Notebook: nanobody variants against an XRE-family regulator

Target, a transcriptional regulator with an XRE-family HTH domain, from Planctomycetota: MKQVDVKAKFGQRLRDIRNQMGWSQEHLAAVVGLDRSYVGGVERGERNISIENICKLAEALEINPAVLFEQWGT
Starting design, a nanobody numbered sequentially along the chain shown: QVQLQESGGGLVQAGGSLRLSCAASGSLSKYNSAGWYRQAPGKEREFVATILRRGKTAYADSVKGRFTISRDNAKNTVYLQMNSLKPEDTAVYYCAVLLLRSPYSLEVRHYWGQGTQVTVSS

Computed backbone of the complex, before any changes:
Amino acid sequence: MKQVDVKAKFGQRLRDIRNQMGWSQEHLAAVVGLDRSYVGGVERGERNISIENICKLAEALEINPAVLFEQWGT
Amino acid sequence: QVQLQESGGGLVQAGGSLRLSCAASGSLSKYNSAGWYRQAPGKEREFVATILRRGKTAYADSVKGRFTISRDNAKNTVYLQMNSLKPEDTAVYYCAVLLLRSPYSLEVRHYWGQGTQVTVSS
Repeated sequence: MKQVDVKAKFGQRLRDIRNQMGWSQEHLAAVVGLDRSYVGGVERGERNISIENICKLAEALEINPAVLFEQWGT
Repeated sequence: QVQLQESGGGLVQAGGSLRLSCAASGSLSKYNSAGWYRQAPGKEREFVATILRRGKTAYADSVKGRFTISRDNAKNTVYLQMNSLKPEDTAVYYCAVLLLRSPYSLEVRHYWGQGTQVTVSS
């Protein structure tokens, strides 16, 4: 049985939200105060993002953090 | 639905300054962000600067330190002060606002101005 890759699911959701905002990775990174390469890595599922950085992303996007965990694989 | 009108563009020599204005037909306070974007001929539209509802600002690396975004909520206007202009800054500049209707649902609306031309000659 294949294990669910939660980093990939989170990364896909972040990318979807960012695209709905009409933001580039540079735009999101600039608002959040993170490196563009870090944001890209999170979106590709290459990074185990900390809860603190999850909350910084939610603040930058002006959403409740729970939104980042919705619609994984749906 | 808000209407946005940009003004202040024009021709300027390298090293010069311009101030762009974006007048909104209604209150800016309800929008999550307001921002400036630009599109040079043959290129995709790119992020320049944004100001969030609570006042936080962010800039593209290519303009940081030279451009300043600001907002006057009483006048429903967003500004972009552009200093130390370079020929590479030549583009049509667009104002846009973003409305997220709830922090719990991802219902996003974008409203765009028609753009103002900025031309920087060497």

Nothing here is measured: the structures are computed, and each change in binding reflects how a structure prediction model scores that variant's interface.

1. The first trial makes four swaps in the starting design: Asn32Ile in CDR1, Leu52Ile and Arg54Lys in CDR2, and Leu106Gln in CDR3. Asn32 hydrogen-bonds to the target's Glu62 and lies against it. Leu52 grazes target Val31 and Ala60, Arg54 grazes Glu59, and Leu106 rests on Ile17 and Gln20. The variant is expected to be a much weaker binder, so the starting design remains the best design so far. The model finds no placement it trusts, which leaves no new contacts to read. Putting a polar glutamine where leucine met Ile17 may contribute, but four swaps together cannot be separated.

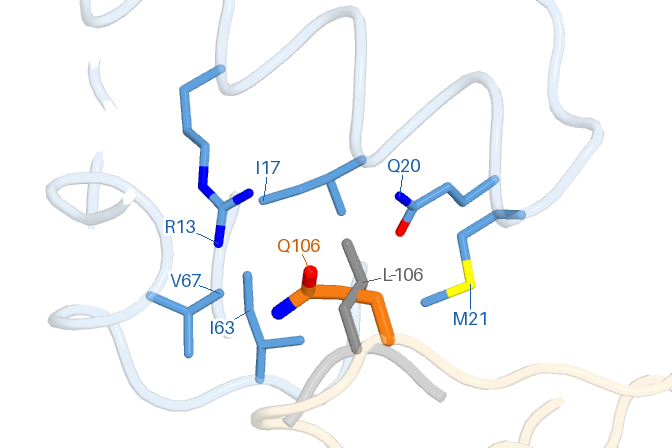
Close-up of Leu106Gln, with the old side chain in gray, the new one in orange and the target's Arg13, Ile17, Gln20, Met21, Ile63 and Val67 in blue. Only one of the repeated predictions is pictured each time, with dashes for its possible hydrogen bonds; a bond that most other predictions lack is treated as absent in the text.

2. This trial pairs two neighbors in CDR3 of the starting design, Pro103Ile and Tyr104Thr. Pro103 touches the target's Ile63, and its backbone hydrogen-bonds with the backbone of Asn64. Tyr104 lies against Asn64. The pair is a poorer predicted binder, and neither swap is kept. Ile103 still meets Ile63, but the backbone hydrogen bond is gone. Thr104 reaches only the edge of Glu70, and binder Asn32 no longer rests on Glu62. A likely reason is size: threonine is too small to replace tyrosine's contact with Asn64.

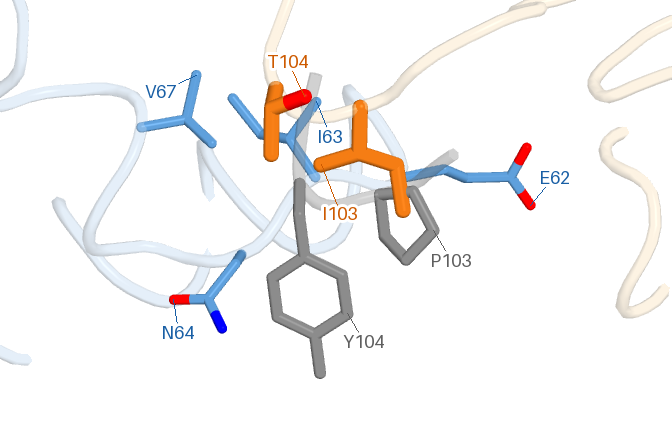
Close-up of Pro103Ile and Tyr104Thr, with target residues Glu62, Ile63, Asn64 and Val67.

3. Four swaps enter the starting design: Tyr59His in CDR2, and Leu98Trp, Leu100Lys and Pro103Asp in CDR3. Tyr59 only brushes the target's Ala30, Leu98 and Leu100 both sit on Met21, and Pro103 has the Ile63 and Asn64 contacts described above. Together they are predicted to boost binding, and all four are carried forward in a new best design so far. The Trp98 side chain hydrogen-bonds to the backbone of Met21 and covers Trp23 and His27. The Lys100 side chain hydrogen-bonds to the backbone of Leu61 and Glu62 and lies along Glu62. His59 still only brushes Ala30, and Asp103 has no steady contact. Elsewhere, binder Tyr37 gains hydrogen bonds to His27 and to the backbone of Ser24, while His110 loses one to the backbone of Met21. The gain plausibly comes from a large aromatic meeting Trp23 and His27 and a positive charge beside Glu62, though the swaps are not tested singly.

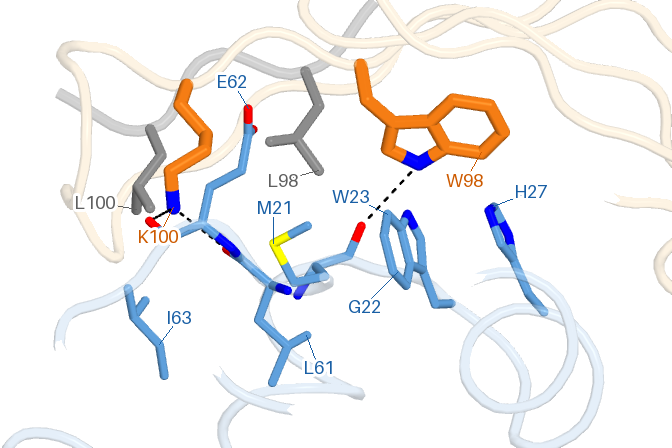
Close-up of Leu100Lys and Leu98Trp, with target residues Met21, Gly22, Trp23, His27, Leu61, Glu62 and Ile63.

4. Trp98Ser and Glu107Tyr, both in CDR3, are tried on the new design. Trp98 holds the backbone of the target's Met21 and covers Trp23 and His27; Glu107 touches nothing steadily. Computed binding goes down by a large margin, and both swaps are dropped. Ser98 keeps the hydrogen bond to Met21 but loses Trp23 and His27, while Tyr107 is as idle as the glutamate was. Binder Leu52 moves onto Trp23, evidently without making up the difference. Serine is probably too small to fill tryptophan's place.

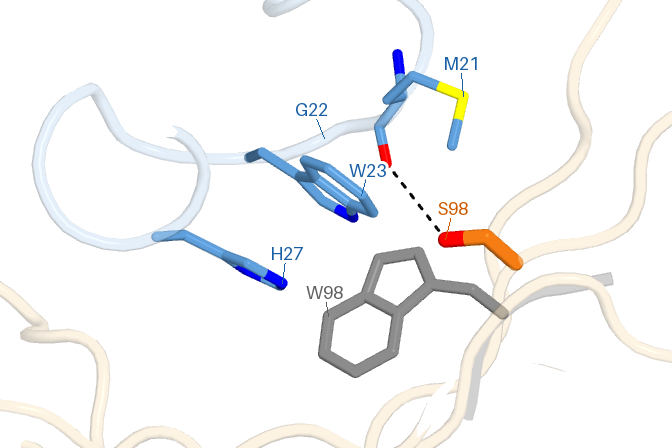
Close-up of Trp98Ser, with target residues Met21, Gly22, Trp23 and His27.

5. The same tryptophan changes again, as Trp98Leu, alongside Ala34Val in CDR1. Ala34 makes no steady contact with the target. Predicted affinity decreases, and the best design so far is unchanged. Leu98 rests on Met21 but leaves Trp23 and His27, and its side chain cannot hydrogen-bond. Tyr37 also loses its hydrogen bonds to His27 and the backbone of Ser24. Binder Leu52 gains Val31 and Asp103 gains Ile63. Leucine lacks both the aromatic surface and the polar group of tryptophan, which fits the loss, although Ala34Val might share in it.

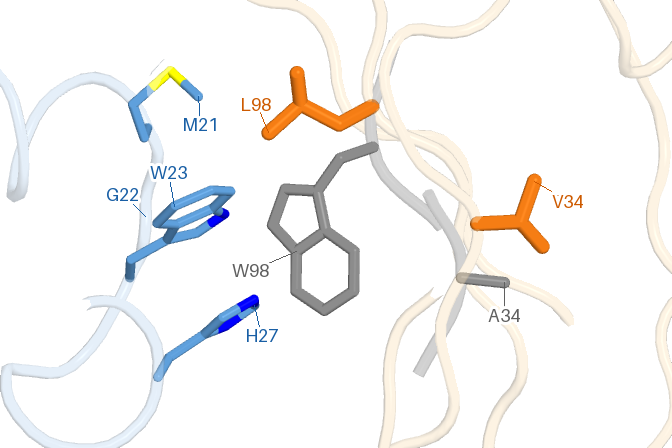
Close-up of Trp98Leu and Ala34Val, with target residues Met21, Gly22, Trp23 and His27.

6. Ala58Ser in CDR2 is combined with Tyr104Leu in CDR3. Ala58 sits against the target's Ala30 and Val31, and Tyr104 against Asn64. The double variant is expected to be a weaker binder and is set aside. Ser58 keeps both neighbors and adds a side-chain hydrogen bond to the backbone of Ala30, while Leu104 has no steady contact. Binder His110 now touches Gly22. The lost tyrosine contact is the clearer candidate for the drop, since position 58 looks at least as well connected as before.

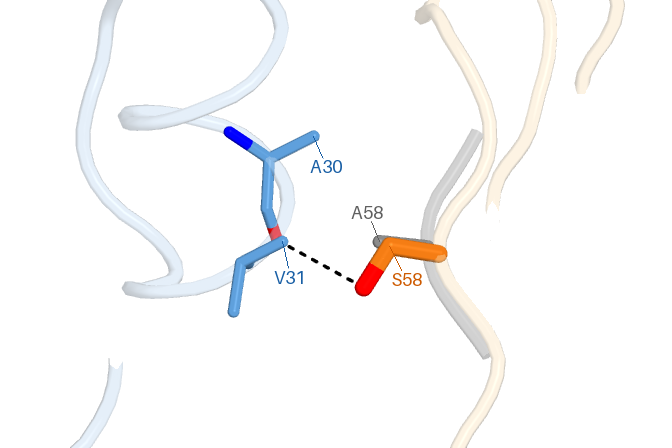
Close-up of Ala58Ser, with target residues Ala30 and Val31.

7. Four swaps are made together: Ser33Lys in CDR1, and Lys100Arg, Val108Ala and His110Leu in CDR3. Ser33 grazes the target's Trp23, and Lys100 holds the backbone of Leu61 and Glu62. Val108 rests on Met21, and His110 skims Met21 and Gly22. This is a far poorer predicted binder, and none of the swaps is retained. The model cannot place the variant reliably, so its contacts say nothing about the cause. Trimming valine to alanine would reduce nonpolar contact with Met21, but that is only one possibility among four.

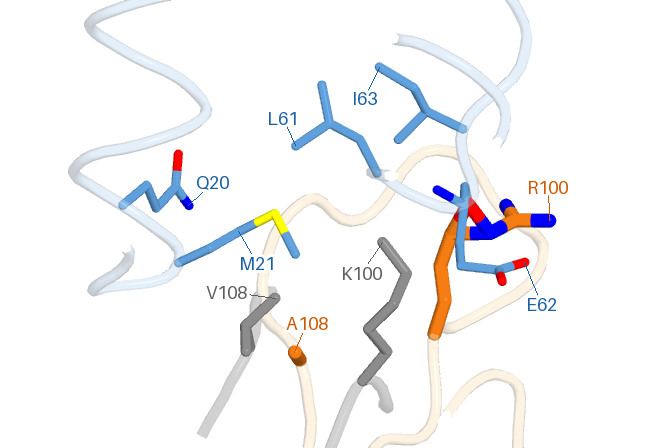
Close-up of Lys100Arg and Val108Ala, with target residues Gln20, Met21, Leu61, Glu62 and Ile63.

8. The swaps here are Thr50Ser in CDR2 and Leu106His in CDR3. Thr50 lies against the target's His27, and Leu106 now sits between Ile17 and Val67. Computed binding stays about level, so the best design so far stands without them. Ser50 keeps its place on His27 and adds a hydrogen bond to it. His106 keeps Val67 but gives up Ile17. Leu52 gains Trp23, and Asn32 loses its hydrogen bond to Glu62. Small gains and losses may simply cancel.

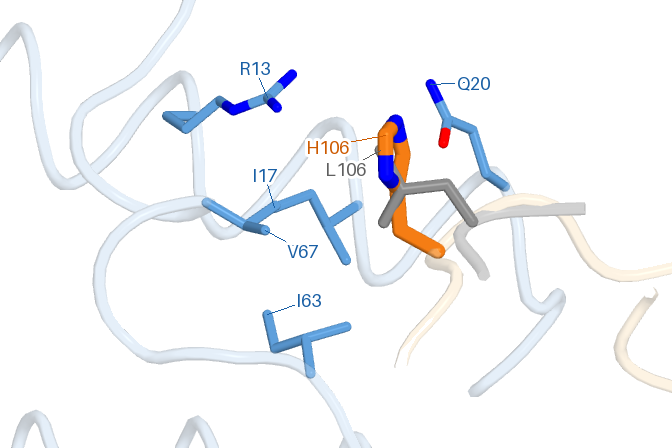
Close-up of Leu106His, with target residues Arg13, Ile17, Gln20, Ile63 and Val67.

9. The same two positions now take larger residues, Thr50Trp and Leu106Tyr. The old residues touch His27 and the Ile17–Val67 pair, as before. The variant is predicted to diminish binding, and neither swap goes forward. Trp50 still meets His27. Tyr106 hydrogen-bonds to Arg13 and touches Ile17, Gln20 and Val67. Leu52 gains Trp23 and Val31, and His110 bonds to the backbone of Met21, but Asn32 loses Glu62 and Trp98 loses His27. More contacts appear than vanish, so the contacts do not explain the result; a bulky Trp50 crowding Trp98 away from His27 is one guess.

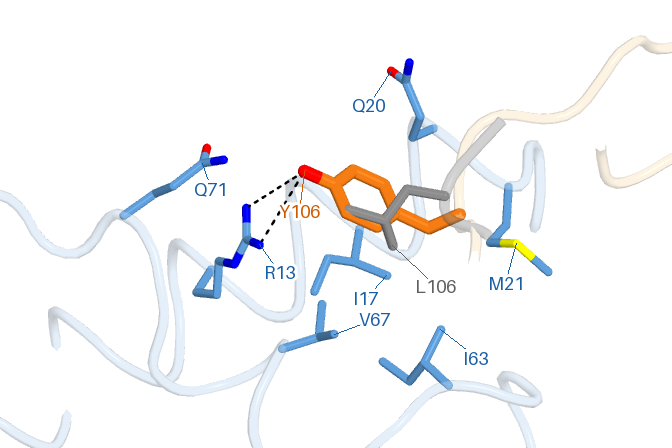
Close-up of Leu106Tyr, with target residues Arg13, Ile17, Gln20, Met21, Ile63, Val67 and Gln71.

10. Two CDR3 side chains are removed outright, with Trp98Gly and Leu106Gly. Trp98 serves Met21, Trp23 and His27 on the target; Leu106 serves Ile17 and Val67. Predicted affinity decreases sharply, and both residues are restored. Gly98 has no steady contact, and Gly106 merely skims Gln20. His110 picks up a hydrogen bond to the backbone of Met21. Glycine offers no side chain to cover these nonpolar and aromatic surfaces, a simple reading that fits both positions without dividing the blame.

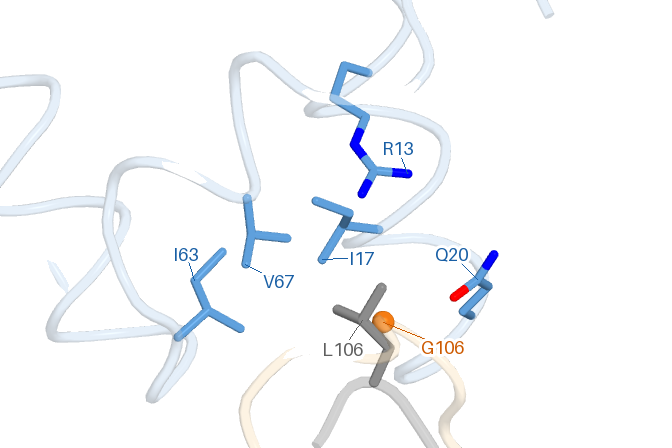
Close-up of Leu106Gly, with target residues Arg13, Ile17, Gln20, Ile63 and Val67.

11. This trial joins Ala58Gly in CDR2 with Trp98Leu, Lys100Leu and Val108Ile in CDR3. The old residues touch, in turn, Ala30 and Val31; Met21, Trp23 and His27; Leu61 and Glu62; and Met21. The result is expected to be a far weaker binder, and all four swaps are discarded. No dependable placement emerges, so there are no new contacts to compare. Leucine at 98 and 100 removes two polar side chains that hydrogen-bond to the target, which may be part of the problem.

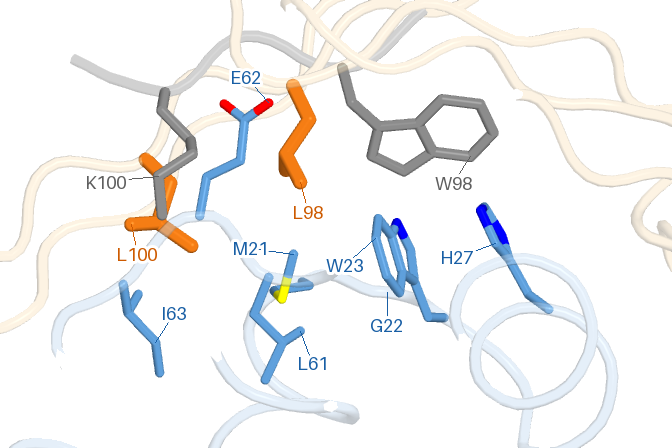
Close-up of Lys100Leu and Trp98Leu, with target residues Met21, Gly22, Trp23, His27, Leu61, Glu62 and Ile63.

12. Trp98Leu and Lys100Leu return, now with Ser105Thr and Arg109Lys, all in CDR3. Ser105 and Arg109 have no steady target contact, whereas Trp98 and Lys100 hold the contacts already described. Computed binding goes down, and the best design so far keeps its place. Leu98 touches Met21 and Trp23, Leu100 touches Met21, Thr105 grazes Gln71 and Lys109 stays clear. Thr50 gains a hydrogen bond to His27 and contact with Val31, which Leu52 also reaches. Tyr37 again loses its two hydrogen bonds. The two leucines probably trade away more polar contact than they regain in nonpolar contact.

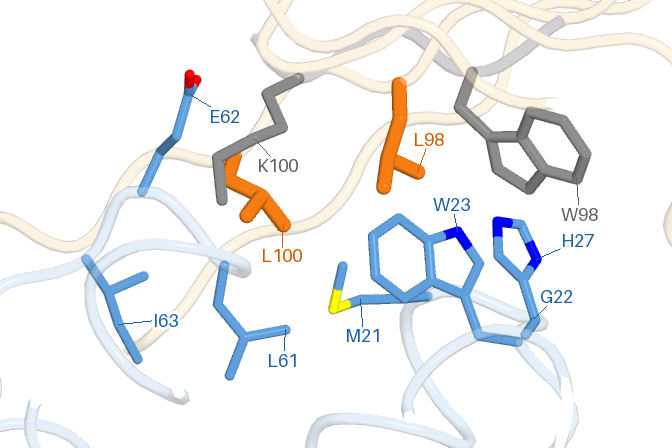
Close-up of Trp98Leu and Lys100Leu, with target residues Met21, Gly22, Trp23, His27, Leu61, Glu62 and Ile63.

13. Lys56Asn in CDR2 joins Lys100Ser, Tyr104His and Val108Asp in CDR3. The Lys56 side chain hydrogen-bonds to the backbone of the target's Val31. Lys100 holds Leu61 and Glu62, Tyr104 rests on Asn64 and Val108 on Met21. The variant is a much poorer predicted binder, and nothing is carried forward. The whole binder shifts on the target. Asp108 forms a salt bridge with Arg13 and a hydrogen bond to Gln71, Asn56 meets Trp23, Ser100 meets Val67, and His104 has no steady contact. The new charge pair seems not to repay the loss of both lysine anchors.

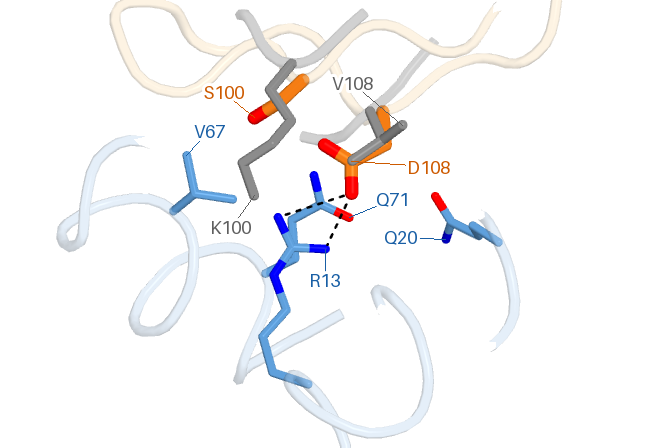
Close-up of Lys100Ser and Val108Asp, the old binder laid onto the new pose, with target residues Arg13, Gln20, Val67 and Gln71.

14. The four swaps are Asn32Gly and Ser33Lys in CDR1, Leu52Asn in CDR2 and Lys100Arg in CDR3. Asn32 hydrogen-bonds to Glu62, Ser33 grazes Trp23, Leu52 grazes Val31, and Lys100 holds the backbone of Leu61 and Glu62. Predicted affinity falls heavily, and the swaps are abandoned. Arg100 forms a salt bridge with Glu62, hydrogen-bonds to the backbone of Leu61 and touches Met21, while Lys33 lies on Trp23. Gly32 and Asn52 have no steady contact, and Lys56 loses Val31. The salt bridge evidently does not compensate; a positive charge at 33, not far from His27, may be unhelpful.

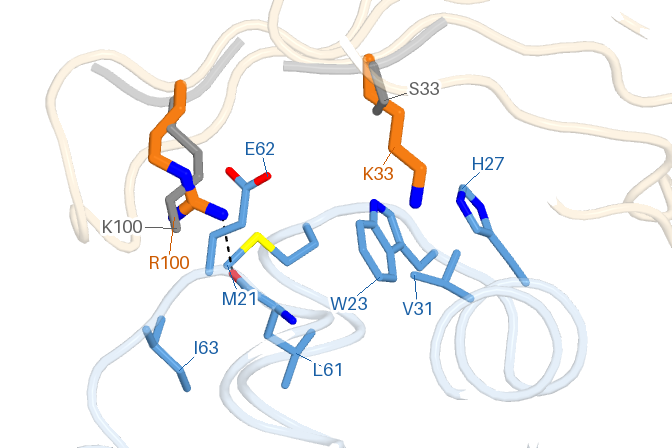
Close-up of Lys100Arg and Ser33Lys, with target residues Met21, Trp23, His27, Val31, Leu61, Glu62 and Ile63.

15. Asn32Tyr in CDR1, Leu52Ala and Lys56Trp in CDR2, and Lys100Ile in CDR3 are tried together. The residues replaced touch Glu62, Val31, the backbone of Val31, and Leu61 with Glu62, respectively. Binding is predicted to diminish greatly, leaving the best design so far as it was. The model gives no reliable placement. Both lysines that hydrogen-bond to the target's backbone are gone, and neither tryptophan nor isoleucine carries their charge, which may matter here.

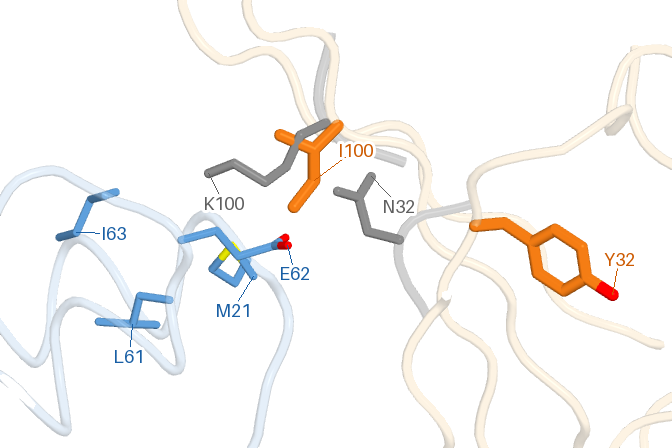
Close-up of Lys100Ile and Asn32Tyr, the variant laid onto the earlier design's pose, with target residues Met21, Leu61, Glu62 and Ile63.

16. Trp98Leu and Lys100Leu are now made without any other swap. The originals hold Met21, Trp23 and His27, and Leu61 and Glu62. The pair is a poorer predicted binder and is not kept. Leu98 rests on Met21, and Leu100 on Met21 and Ile63. Thr50 hydrogen-bonds to His27, Leu52 reaches Val31 and Arg53 forms a salt bridge with Glu62, but Tyr37 loses its hydrogen bonds once more. The two leucines are thus enough for a predicted loss, probably because neither can hydrogen-bond through its side chain.

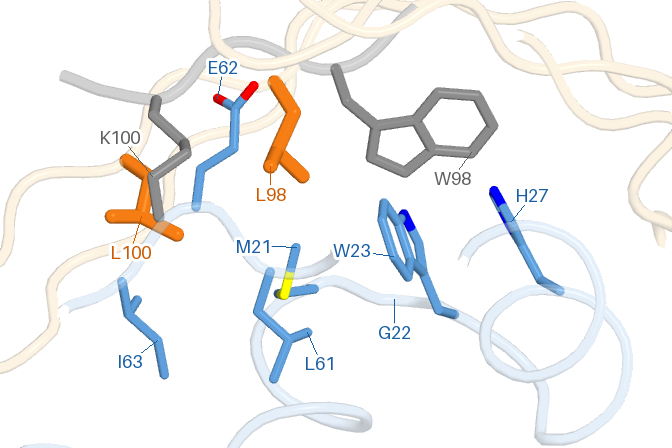
Close-up of Lys100Leu and Trp98Leu, with target residues Met21, Gly22, Trp23, His27, Leu61, Glu62 and Ile63.

17. Lys100His accompanies Leu106Tyr, both in CDR3. Lys100 holds Leu61 and Glu62, and Leu106 touches Ile17 and Val67. Predicted affinity is essentially unchanged, so neither swap is adopted. His100 only skims Met21 and Glu62, while Tyr106 covers Ile17, Gln20 and Val67. Leu52 gains Trp23, Arg53 forms a salt bridge with Glu62, and Asn32 loses its hydrogen bond there. Arg53 may stand in for the missing lysine charge. Because Tyr106 is tolerated here, Thr50Trp becomes the likelier culprit in trial 9.

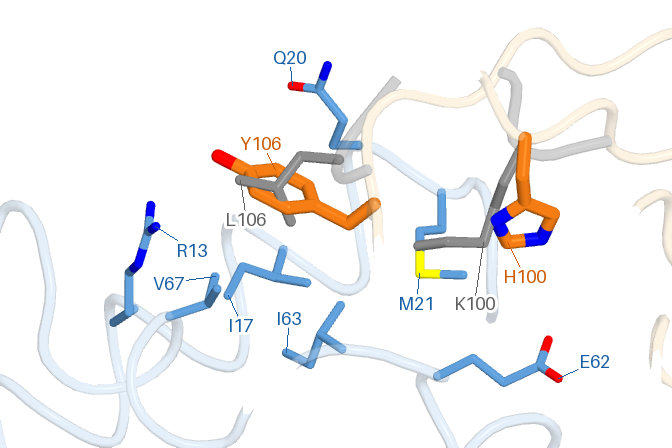
Close-up of Leu106Tyr and Lys100His, with target residues Arg13, Ile17, Gln20, Met21, Glu62, Ile63 and Val67.

18. Ser33Glu in CDR1 is paired with Leu52Tyr in CDR2. Ser33 grazes the target's Trp23, and Leu52 grazes Val31. The pair is expected to be a stronger binder, and both swaps are carried forward. Glu33 hydrogen-bonds to Trp23 and His27 and lies against Trp23. Tyr52 rests on Val31, and its side chain hydrogen-bonds to the backbone of Ala60. His110 gains Gly22, while Asn32 loses its hydrogen bond to Glu62 and Lys100 no longer lies along that residue. Two marginal contacts become polar and closer ones, a reasonable source of the gain, though the credit cannot be split.

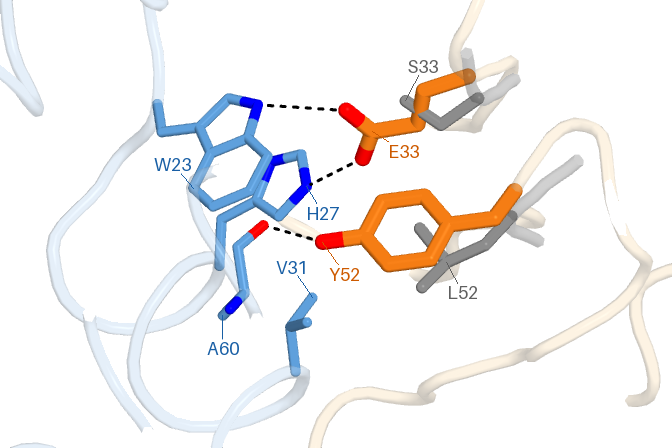
Close-up of Leu52Tyr and Ser33Glu, with target residues Trp23, His27, Val31 and Ala60.

The best design overall is the one from trial 18. It carries Ser33Glu, Leu52Tyr, Tyr59His, Leu98Trp, Leu100Lys and Pro103Asp, and is predicted to bind far more strongly than the starting design.

Final design: QVQLQESGGGLVQAGGSLRLSCAASGSLSKYNEAGWYRQAPGKEREFVATIYRRGKTAHADSVKGRFTISRDNAKNTVYLQMNSLKPEDTAVYYCAVWLKRSDYSLEVRHYWGQGTQVTVSS

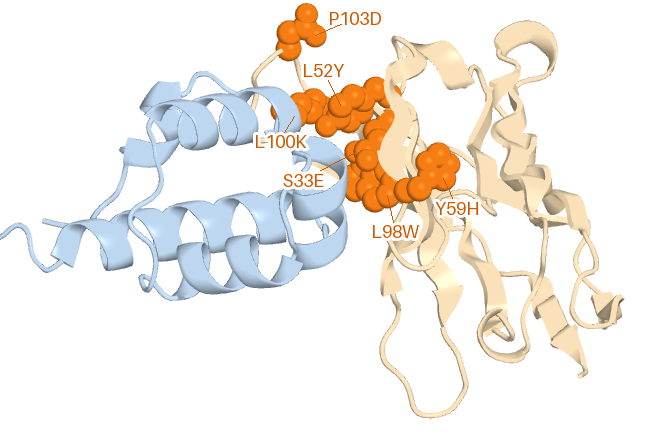
The whole final complex, with the target in pale blue, the binder in pale orange and the side chains that differ from the start as orange spheres.

What this target wants, as far as the predictions favor anything, is a large aromatic at binder position 98, set over target Met21, Trp23 and His27. Tryptophan does this, and every variant with leucine, serine or glycine there is predicted to be worse, always with other swaps present. At 100, lysine suits the exposed backbone of Leu61 and Glu62. Histidine holds level beside Tyr106, while leucine, isoleucine, serine and arginine appear only in losing sets.

Around Trp23, Val31 and Ala60, the predictions favor Glu33 and Tyr52 as a pair; lysine at 33 occurs only in large losses. Position 106 wants a side chain that can cover Ile17 or Val67: leucine serves, tyrosine and histidine can hold level, and glutamine and glycine occur in large losses. Beside His27, a small residue at 50 looks safer than tryptophan.

Ala58, Tyr104 and Val108 are best left alone, as is Lys56, since every set that changes them is predicted to be worse, though none is tested singly. Asn32 is less clear. Its replacements all fall in large losses, yet its hydrogen bond to Glu62 also disappears in the final design, so that contact seems dispensable. The things to avoid are shrinking the central aromatic, stripping out the lysines that reach the target's backbone, and trusting a new salt bridge to repay lost contacts elsewhere.